# Designing an antibody Fv against dodecin

The target is dodecin, a small protein that sequesters flavins and coenzyme A. The site centers on a helix carrying Arg24, Lys25, Arg28, Ser31, Lys32 and Ser33, with the following loop (Ile34, Ala35) and a nearby strand (Val9) alongside. All structures and binding outcomes here are computed predictions, not measurements.

Target sequence: MSDNVYKSVELTGSSETSQEDAVRKAIREASKSIAHMRWFQVTGVRGHIEDNEVAHWQVTVKIGFTLDEK

Starting Fv: VH: QVQLPESGPRLVKPSETLSLTCSVSGESVTNSGFDWTWIRQHPGKGLEWIGNIWNPEVIEYSPSLKTRLTISIDTSKNQFYLRLNSATAADTAVYYCARMLLNKAKKELDDDDRDVWGQGTTVTVSS VL: DIVMTQSPLSLPVTPGEPASISCRSSQSLLNIFGHNFLDWYLQKPGQSPQLLIYLASNRDSGVPDRFSGSGSGTYFTLKISRVEAEDVGVYYCMQSVQAPDTFGQGTKVEIK

Folding the sequences together gives this model.
């Protein structure tokens, strides 16, 4: 049924504000070089703790894209 | 045809806020294929990147300006903005806004994909 | 911050002769996908900068073929095979592999 073959890359985004923002930054970076990104999968979440607070989020994502080399 | 005229006060007093508007015509500021960018050029000097905004609102700031700097977007007016608090004479420059293509590596670039710069506006910070 | 160093900073030329400008970065401009995020801009007198070359070696639309870019990693060259009077202005290299984006100091090309 699925006719698509996906290639994927793994990136870690970092954000002082949220996990969602960390993911957006990773997607933005990938978008500079990759067209046709279709999905992402969170593969890990880490955070830096400073003074008993979350200082920043680190979210690792796998980003899937189709091979569309015409 | 995409155009990005800059506007705002040409004279700003020290300690006041420098505020500029980039008015975008010919396409939407919500187009996530582009960075919406501010760059300045001090008198007789080279180019300095200030920051950019990418919809869905990922913002990057020059570290040297970050504590005083806000870049924002108004999708209903199709504009994006520069605010620089606590202006000093060192902020005197020509300010440019630009639309910069994010993915220049894609194989099918067309005329709508190119970088576009505004004409620049001179802002003087002086009493 | 990635420091971009251009050479020469001033380049007087005779029309019809070749010109060459180099740009060196303090760190590699290759991203993880193998693209060199190095662009060349020309700022003609009284004008906004205009893109000439993107990703080290690709000419922007409408840029004459006398302009060519080459290099990879940390060392890049812009060449003009035969300089024309309309080519005067200040040339900048810029990296966008890592924020903050940074420019070289500029190379002023002027007719001798």
């Amino acid at each position: 049924m699925s006719d698509n073959v996906y290639k994927s890359v793994e990136l870690t985004g970092s954000s002082e504000t949220s996990q969602e923002d960390a993911v957006r930054k990773a997607i933005r970076e990938a978008s500079k070089s990759i067209a046709h990104m279709r999905w992402f999968q969170v593969t890990g979440v880490r955070g830096h703790i400073e003074d008993n607070e979350v200082a920043h989020w680190q979210v690792t994502v796998k980003i899937g894209f189709t091979l569309d080399e015409k | 045809q995409v155009q990005l005229p800059e506007s705002g006060p040409r004279l700003v007093k020290p300690s006041e806020t420098l505020s500029l508007t980039c008015s975008v015509s010919g396409e939407s500021v919500t187009n996530s294929g582009f960075d919406w960018t501010w760059i300045r050029q001090h008198p007789g000097k080279g180019l300095e990147w200030i920051g950019n905004i990418w919809n869905p609102e990922v913002i990057e700031y020059s570290p040297s300006l970050k504590t005083r700097l806000t870049i924002s977007i108004d999708t209903s007016k199709n504009q994006f903005y520069l605010r620089l608090n606590s202006a000093t004479a060192a902020d005197t420059a020509v300010y440019y806004c630009a639309r910069m293509l994010l993915n220049k590596a894609k194989k099918e670039l067309d005329d709508d994909d190119r970088d576009v710069w505004g004409q620049g506006t001179t802002v003087t910070v002086s009493s | 911050d990635i420091v971009m160093t251009q050479s020469p900073l001033s380049l007087p030329v005779t029309p019809g002769e070749p010109a060459s400008i180099s740009c060196r970065s303090s760190q590699s401009l290759l991203n993880i996908f193998g693209h060199n995020f190095l662009d060349w801009y020309l700022q003609k007198p009284g004008q906004s900068p205009q893109l000439l070359i993107y990703l080290a070696s690709n000419r922007d639309s409408g840029v004459p073929d006398r302009f060519s870019g080459s290099g990879s990693g940390t060392y890049f060259t812009l060449k003009i095979s035969r300089v024309e009077a309309e080519d005067v202005g200040v040339y900048y290299c810029m990296q966008s592999v890592q924020a903050p984006d940074t420019f070289g100091q500029g190379t002023k090309v002027e007719i001798k």

Numbering runs sequentially along each chain, without an antibody scheme. At the start, heavy Asp35 and Glu60 form salt bridges with target Arg28, while heavy Trp54 and Val58 pack against it. Heavy Leu102 and Asn103 and the light CDR-L1 loop cover the helix end. Each mutant is built on, and compared with, the best design so far, which I call the template.

## Mutant 1

With heavy Trp54 to Ser and light Phe37 to Thr, the interface is predicted to become weaker. Ser54 hydrogen-bonds to target Arg28 where the indole used to pack, and Thr37 loses the ring's contact with target Lys32. Light His35 also lets go of target Ser33. Small polar groups probably cannot replace aromatic surfaces against these long side chains.

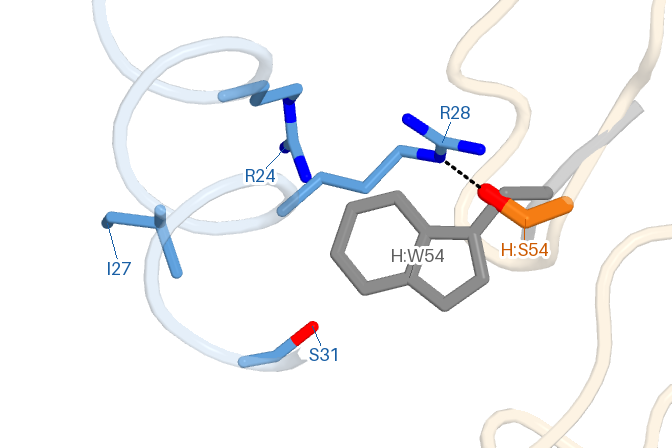
Heavy Trp54 to Ser near target Arg24, Ile27, Arg28 and Ser31, with the old side chain gray, the new one orange and the target blue. Only one of the repeated predictions is pictured each time, with dashes for its possible hydrogen bonds; a bond that most other predictions lack is treated as absent in the text.

## Mutant 2

The predicted binding verdict on heavy Pro56 to His and Leu102 to Asn, plus light Phe33 to Tyr and Phe37 to Leu, is much worse. No reliable docking emerges. In the template, Leu102 and Phe37 lie against target Lys32, and Phe33 covers target Val9, Ser33 and Ile34. Disturbed packing is a plausible cause, but no single change can be blamed.

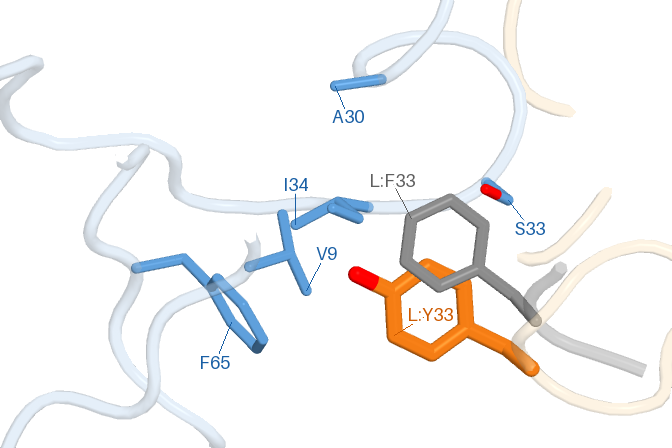
Light Phe33 to Tyr beside target Val9, Ala30, Ser33, Ile34 and Phe65.

## Mutant 3

Modelling heavy Asp35 to Lys and Leu102 to Ala suggests poorer binding, and the complex has no dependable arrangement. Lysine puts a positive charge where aspartate paired with target Arg28, and alanine removes most of the side chain that touched target Lys32. Either could hurt.

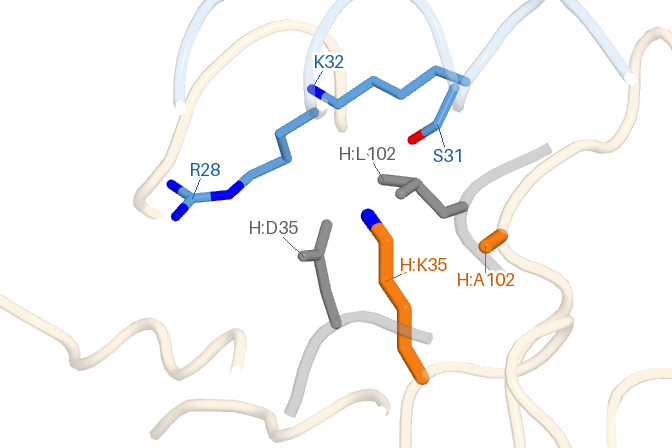
Heavy Leu102 to Ala and Asp35 to Lys with target Arg28, Ser31 and Lys32.

## Mutant 4

Under heavy Glu60 to Gln and light Val97 to His, the modelled interface becomes stronger, so this is the new template. The salt bridge from Glu60 to target Arg28 shrinks to a glancing contact. His97 brushes target Glu29, as valine did, and now Lys32 too. These contacts don't explain the gain, but that salt bridge is evidently dispensable.

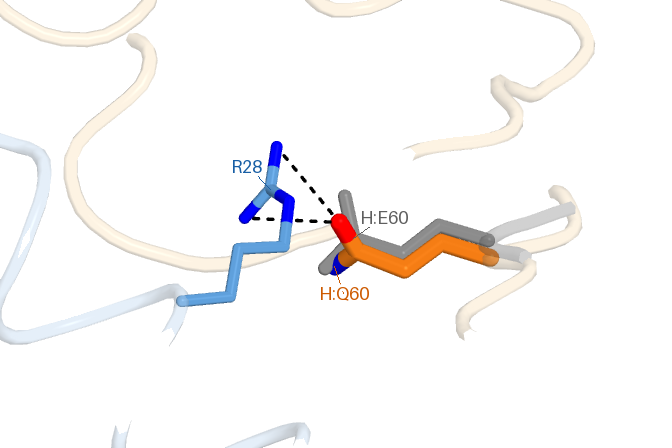
Heavy Glu60 to Gln next to target Arg28.

## Mutant 5

For heavy Val58 to Gly, Leu102 to Asp and Glu108 to Phe, with light His35 to Glu, predicted binding worsens sharply. The Fv finds no convincing placement. The template packs Val58 on target Arg24 and Leu102 on target Arg28 and Lys32, while His35 hydrogen-bonds to target Ser33. Glu108 only grazes target Lys70. Added acids apparently do not make up for disturbing this fit, even on a basic helix.

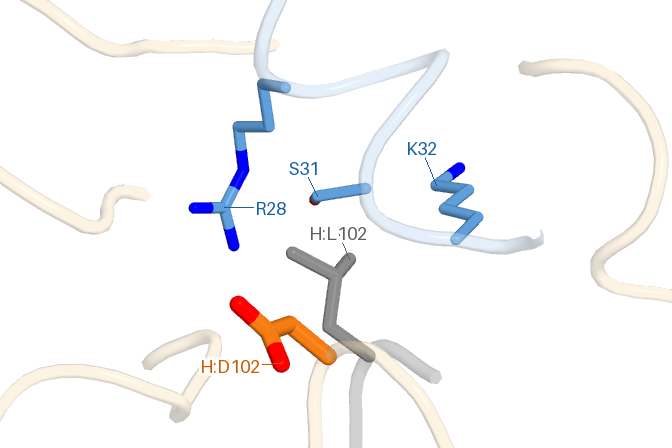
Heavy Leu102 to Asp among target Arg28, Ser31 and Lys32.

## Mutant 6

Heavy Val58 to Arg with Asn103 to Arg points to poorer computed binding. Arg58 gains a salt bridge to target Asp21 but crowds the like charge of target Arg24, which heavy Glu57 stops packing against. Arg103 lies along target Ser31, Lys32 and Ala35 without asparagine's hydrogen bond to the Ser31 backbone. Repulsion and the lost bond may outweigh the new packing that appears nearby.

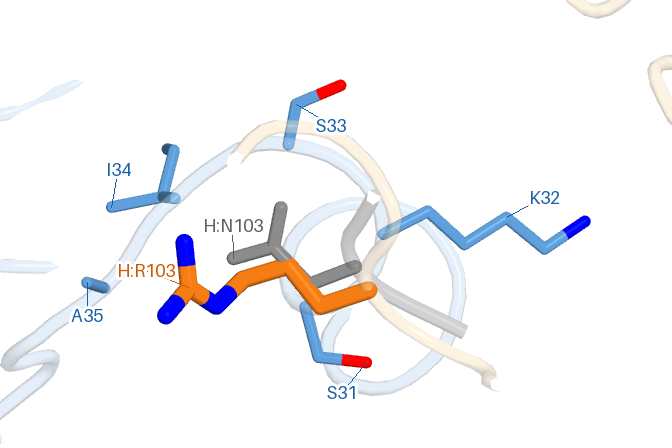
Heavy Asn103 to Arg beside target Ser31 through Ala35.

## Mutant 7

With heavy Asp35 to Glu and Asn55 to Asp, the interface is expected to become far weaker. Glu35 keeps the salt bridge to target Arg28, and position 55, previously without a steady contact, gains one to target Arg24. Heavy Glu57 loses its packing on Arg24, and heavy Leu102 picks up target Ser31. The contacts hardly account for so large a drop.

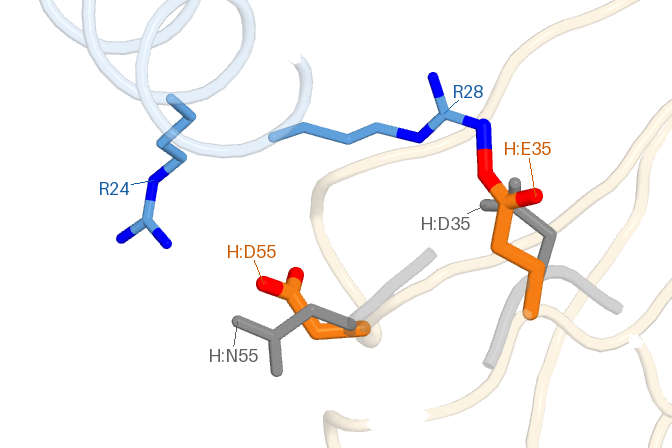
Heavy Asp35 to Glu and Asn55 to Asp facing target Arg24 and Arg28.

## Mutant 8

The computed verdict on heavy Val58 to Ile and light Phe33 to Leu is much worse binding. Ile58 extends its packing from target Arg24 to Lys25 and Arg28, and CDR-H3 gains contacts too. However, Leu33 keeps only target Ile34, losing Val9 and Ser33, and light His35 also loses Ser33. I suspect the loosened light-chain grip, though the changes are not tested separately.

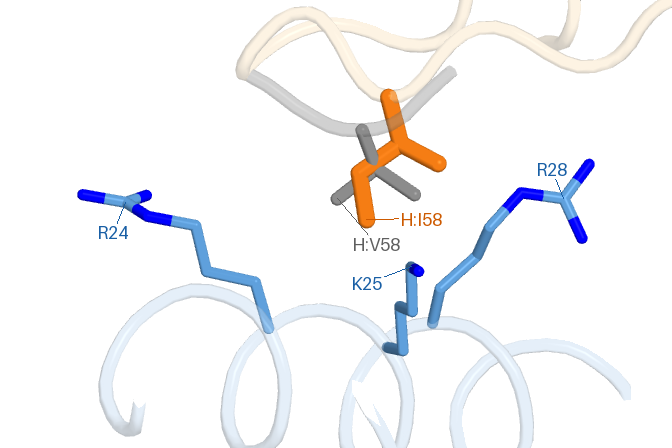
Heavy Val58 to Ile against target Arg24, Lys25 and Arg28.

## Mutant 9

Modelling heavy Asp35 to Arg, Leu102 to Ile and Asn103 to Asp, with light Phe33 to Val, suggests far poorer binding. The docking is unresolved. Arg35 would confront target Arg28 with a like charge, Asp103 lacks the amide that can donate a bond to the target backbone, and valine offers the Val9 patch much less surface. Any of these could contribute, as could reshaping position 102.

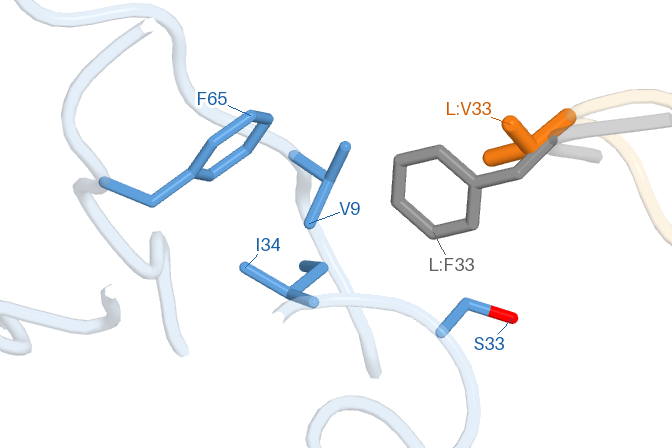
Light Phe33 to Val, overlaid on the template's pose, with target Val9, Ser33, Ile34 and Phe65.

## Mutant 10

Under heavy Ser28 to Pro, Asn55 to Leu, Val58 to Leu and Gln60 to Glu, the predicted interface becomes weaker. Heavy positions 28 and 55 make no steady contact before or after. Leu58 spreads over target Arg24, Lys25 and Arg28, while heavy Glu57 loses Arg24. The restored Glu60 merely skims target Lys25 and does not recover its old salt bridge, so a contact seen in one background need not return in another.

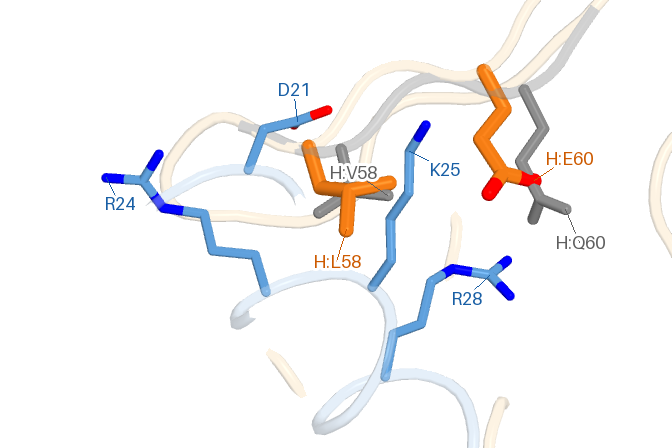
Heavy Val58 to Leu and Gln60 to Glu near target Asp21, Arg24, Lys25 and Arg28.

## Mutant 11

For light Asp101 to Tyr alone, predicted binding worsens. Aspartate has no steady target contact, whereas tyrosine reaches target Arg28 with a hydrogen bond. That bond doesn't explain the decline. One possibility is the cost of removing a negative charge near a basic surface.

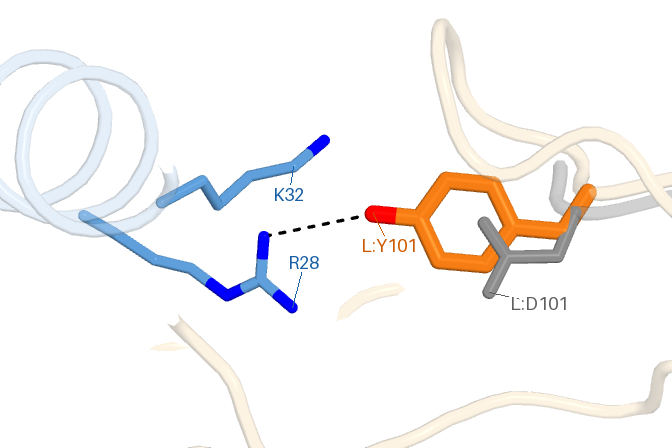
Light Asp101 to Tyr with target Arg28 and Lys32.

## Mutant 12

Heavy Asn103 to Trp with light Phe37 to Gly points to far poorer computed binding, with no trustworthy placement. A bulky indole replaces the small amide bonded to the backbone of target Ser31, and glycine removes the ring beside target Lys32. Both changes probably disturb the fit around the helix end.

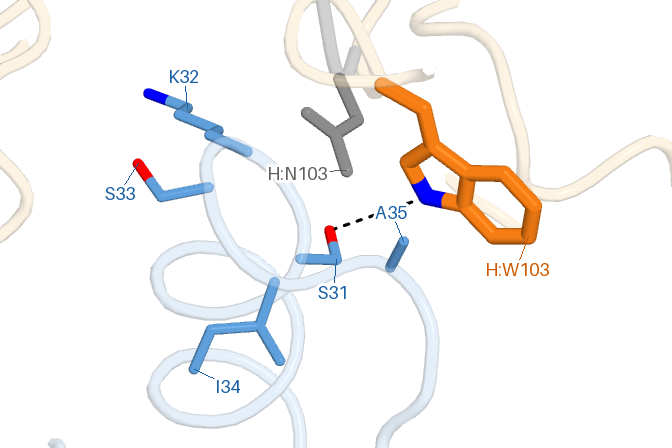
Heavy Asn103 to Trp beside target Ser31 through Ala35.

## Mutant 13

With heavy Pro56 to Thr, the interface is predicted to become stronger, and this mutant becomes the template. Neither residue makes steady contact with the target, so the effect is presumably indirect. Replacing proline may let CDR-H2 settle its neighboring residues more comfortably against the helix.

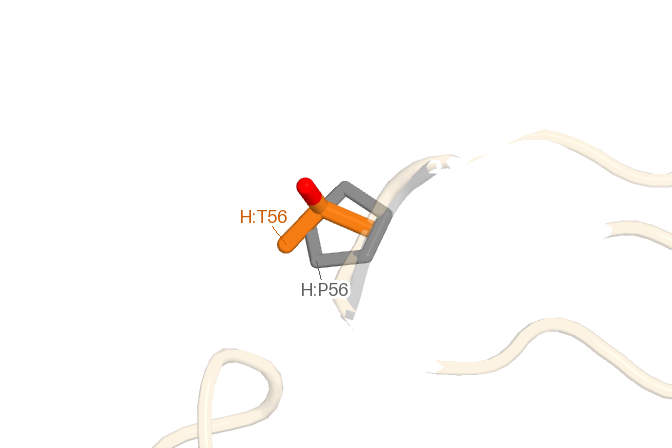
Heavy Pro56 to Thr, with no target residue close enough to draw.

## Mutant 14

The predicted verdict on heavy Asp35 to Glu, with light Ile32 to Met, Ala99 to Asp and Asp101 to Tyr, is improved binding, and all four carry forward. Glu35 retains the salt bridge to target Arg28, and Asp99 adds another where alanine had no steady contact. Tyr101 hydrogen-bonds to target Arg28 and Lys32. Met32 packs on target Val9, which isoleucine only brushed. Heavy Gln60 gains packing on target Arg28, and heavy Leu102 and Asn103 gain contacts with target Ser31.

Tyr101 loses on its own in mutant 11, and Glu35 is part of losing mutant 7, so context matters. Asp99 may replace the charge given up at 101, but no change here earns the credit alone.

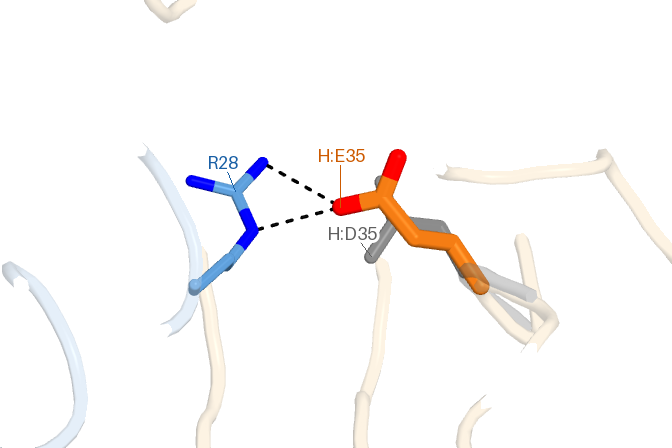
Heavy Asp35 to Glu facing target Arg28.

## Mutant 15

Modelling light Asn31 to Leu and Phe33 to Met suggests far poorer binding, and no clear docking survives. Leucine's side chain cannot reproduce asparagine's hydrogen bond to target Ser33, and methionine replaces a flat ring with a flexible chain over target Val9 and Ile34. This patch seems to need more than hydrophobicity.

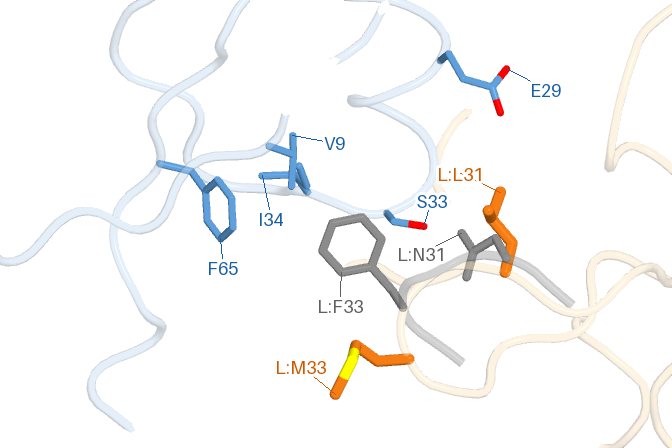
Light Phe33 to Met and Asn31 to Leu, overlaid on the template's pose, with target Val9, Glu29, Ser33, Ile34 and Phe65.

## Mutant 16

Under light Asn31 to Gln and Asp99 to Trp, the modelled interface becomes far weaker, and the Fv's position is uncertain. Glutamine keeps the amide but lengthens it, perhaps spoiling the bond to target Ser33. Tryptophan adds bulk and cannot form aspartate's salt bridge with target Arg28.

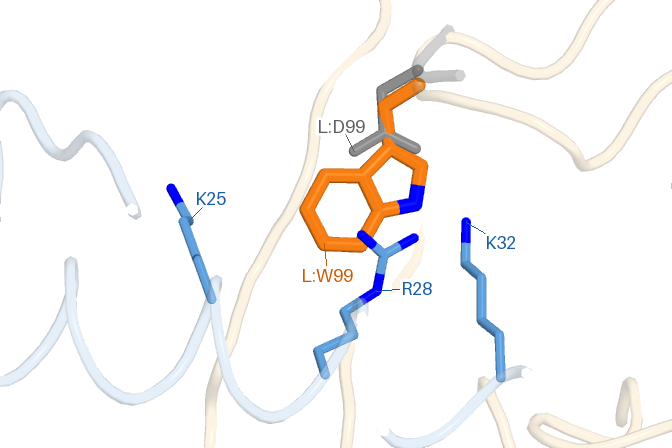
Light Asp99 to Trp, overlaid on the template's pose, near target Lys25, Arg28 and Lys32.

## Mutant 17

For heavy Lys104 to Asp alone, predicted binding worsens sharply. Both residues only graze target Lys32, so the opposite charge buys no salt bridge. Meanwhile, heavy Asn103 loses its hydrogen bond to the target Ser31 backbone and its packing on Ser31 and Ser33. The change probably shifts CDR-H3 and pulls this neighbor out of position.

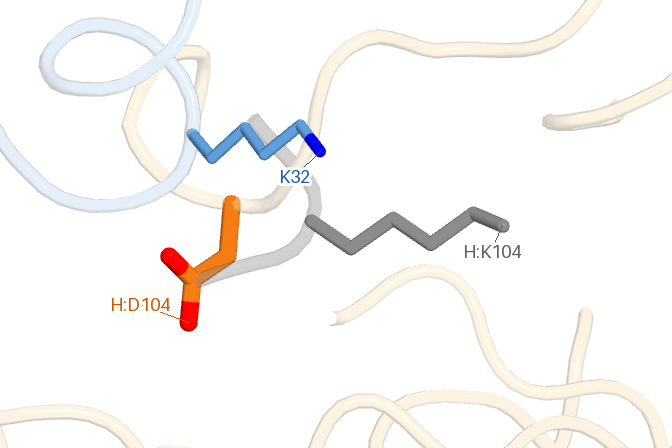
Heavy Lys104 to Asp next to target Lys32.

## The resulting design

Mutant 14 is the best overall, with much better predicted binding than the start and a moderately confident modelled interface. It carries heavy Glu35, Thr56 and Gln60, and light Met32, His97, Asp99 and Tyr101.

Final Fv: VH: QVQLPESGPRLVKPSETLSLTCSVSGESVTNSGFEWTWIRQHPGKGLEWIGNIWNTEVIQYSPSLKTRLTISIDTSKNQFYLRLNSATAADTAVYYCARMLLNKAKKELDDDDRDVWGQGTTVTVSS VL: DIVMTQSPLSLPVTPGEPASISCRSSQSLLNMFGHNFLDWYLQKPGQSPQLLIYLASNRDSGVPDRFSGSGSGTYFTLKISRVEAEDVGVYYCMQSHQDPYTFGQGTKVEIK

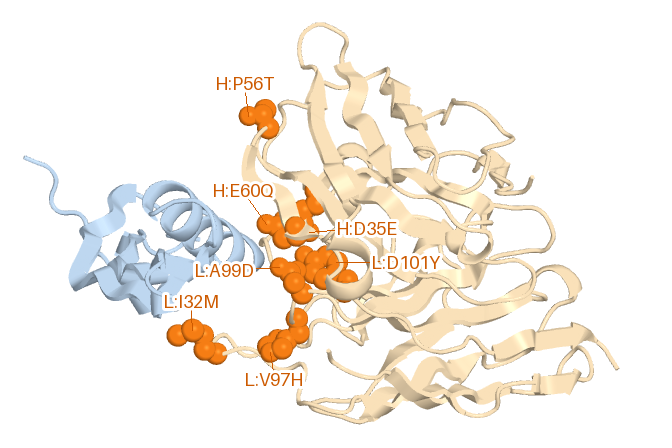
The final complex, with the target pale blue, the Fv pale orange and side chains differing from the start as orange spheres.

## What this target wants

The predictions favor surrounding target Arg28 with acids at heavy 35 and light 99, an aromatic face at heavy Trp54, and, in that setting, a hydrogen bond from light Tyr101. Target Lys32 suits nonpolar packing from heavy Leu102 and light Phe37. Toward the other end of the helix, heavy Glu57 pairs with target Arg24 beside a compact heavy Val58.

At the helix end, the predictions favor precise polar contacts: heavy Asn103 to the target Ser31 backbone, and light Asn31 and His35 to target Ser33. The target Val9 and Ile34 patch suits the ring of light Phe33, with light Met32 alongside. Most of these preferences are inferred from combined changes.

The modelling argues against shrinking the aromatics, putting positive charges opposite the target's arginines, or adding acids merely because the site is basic. Residues with little direct contact also deserve care: threonine is favored over proline at heavy 56, and lysine over aspartate at heavy 104.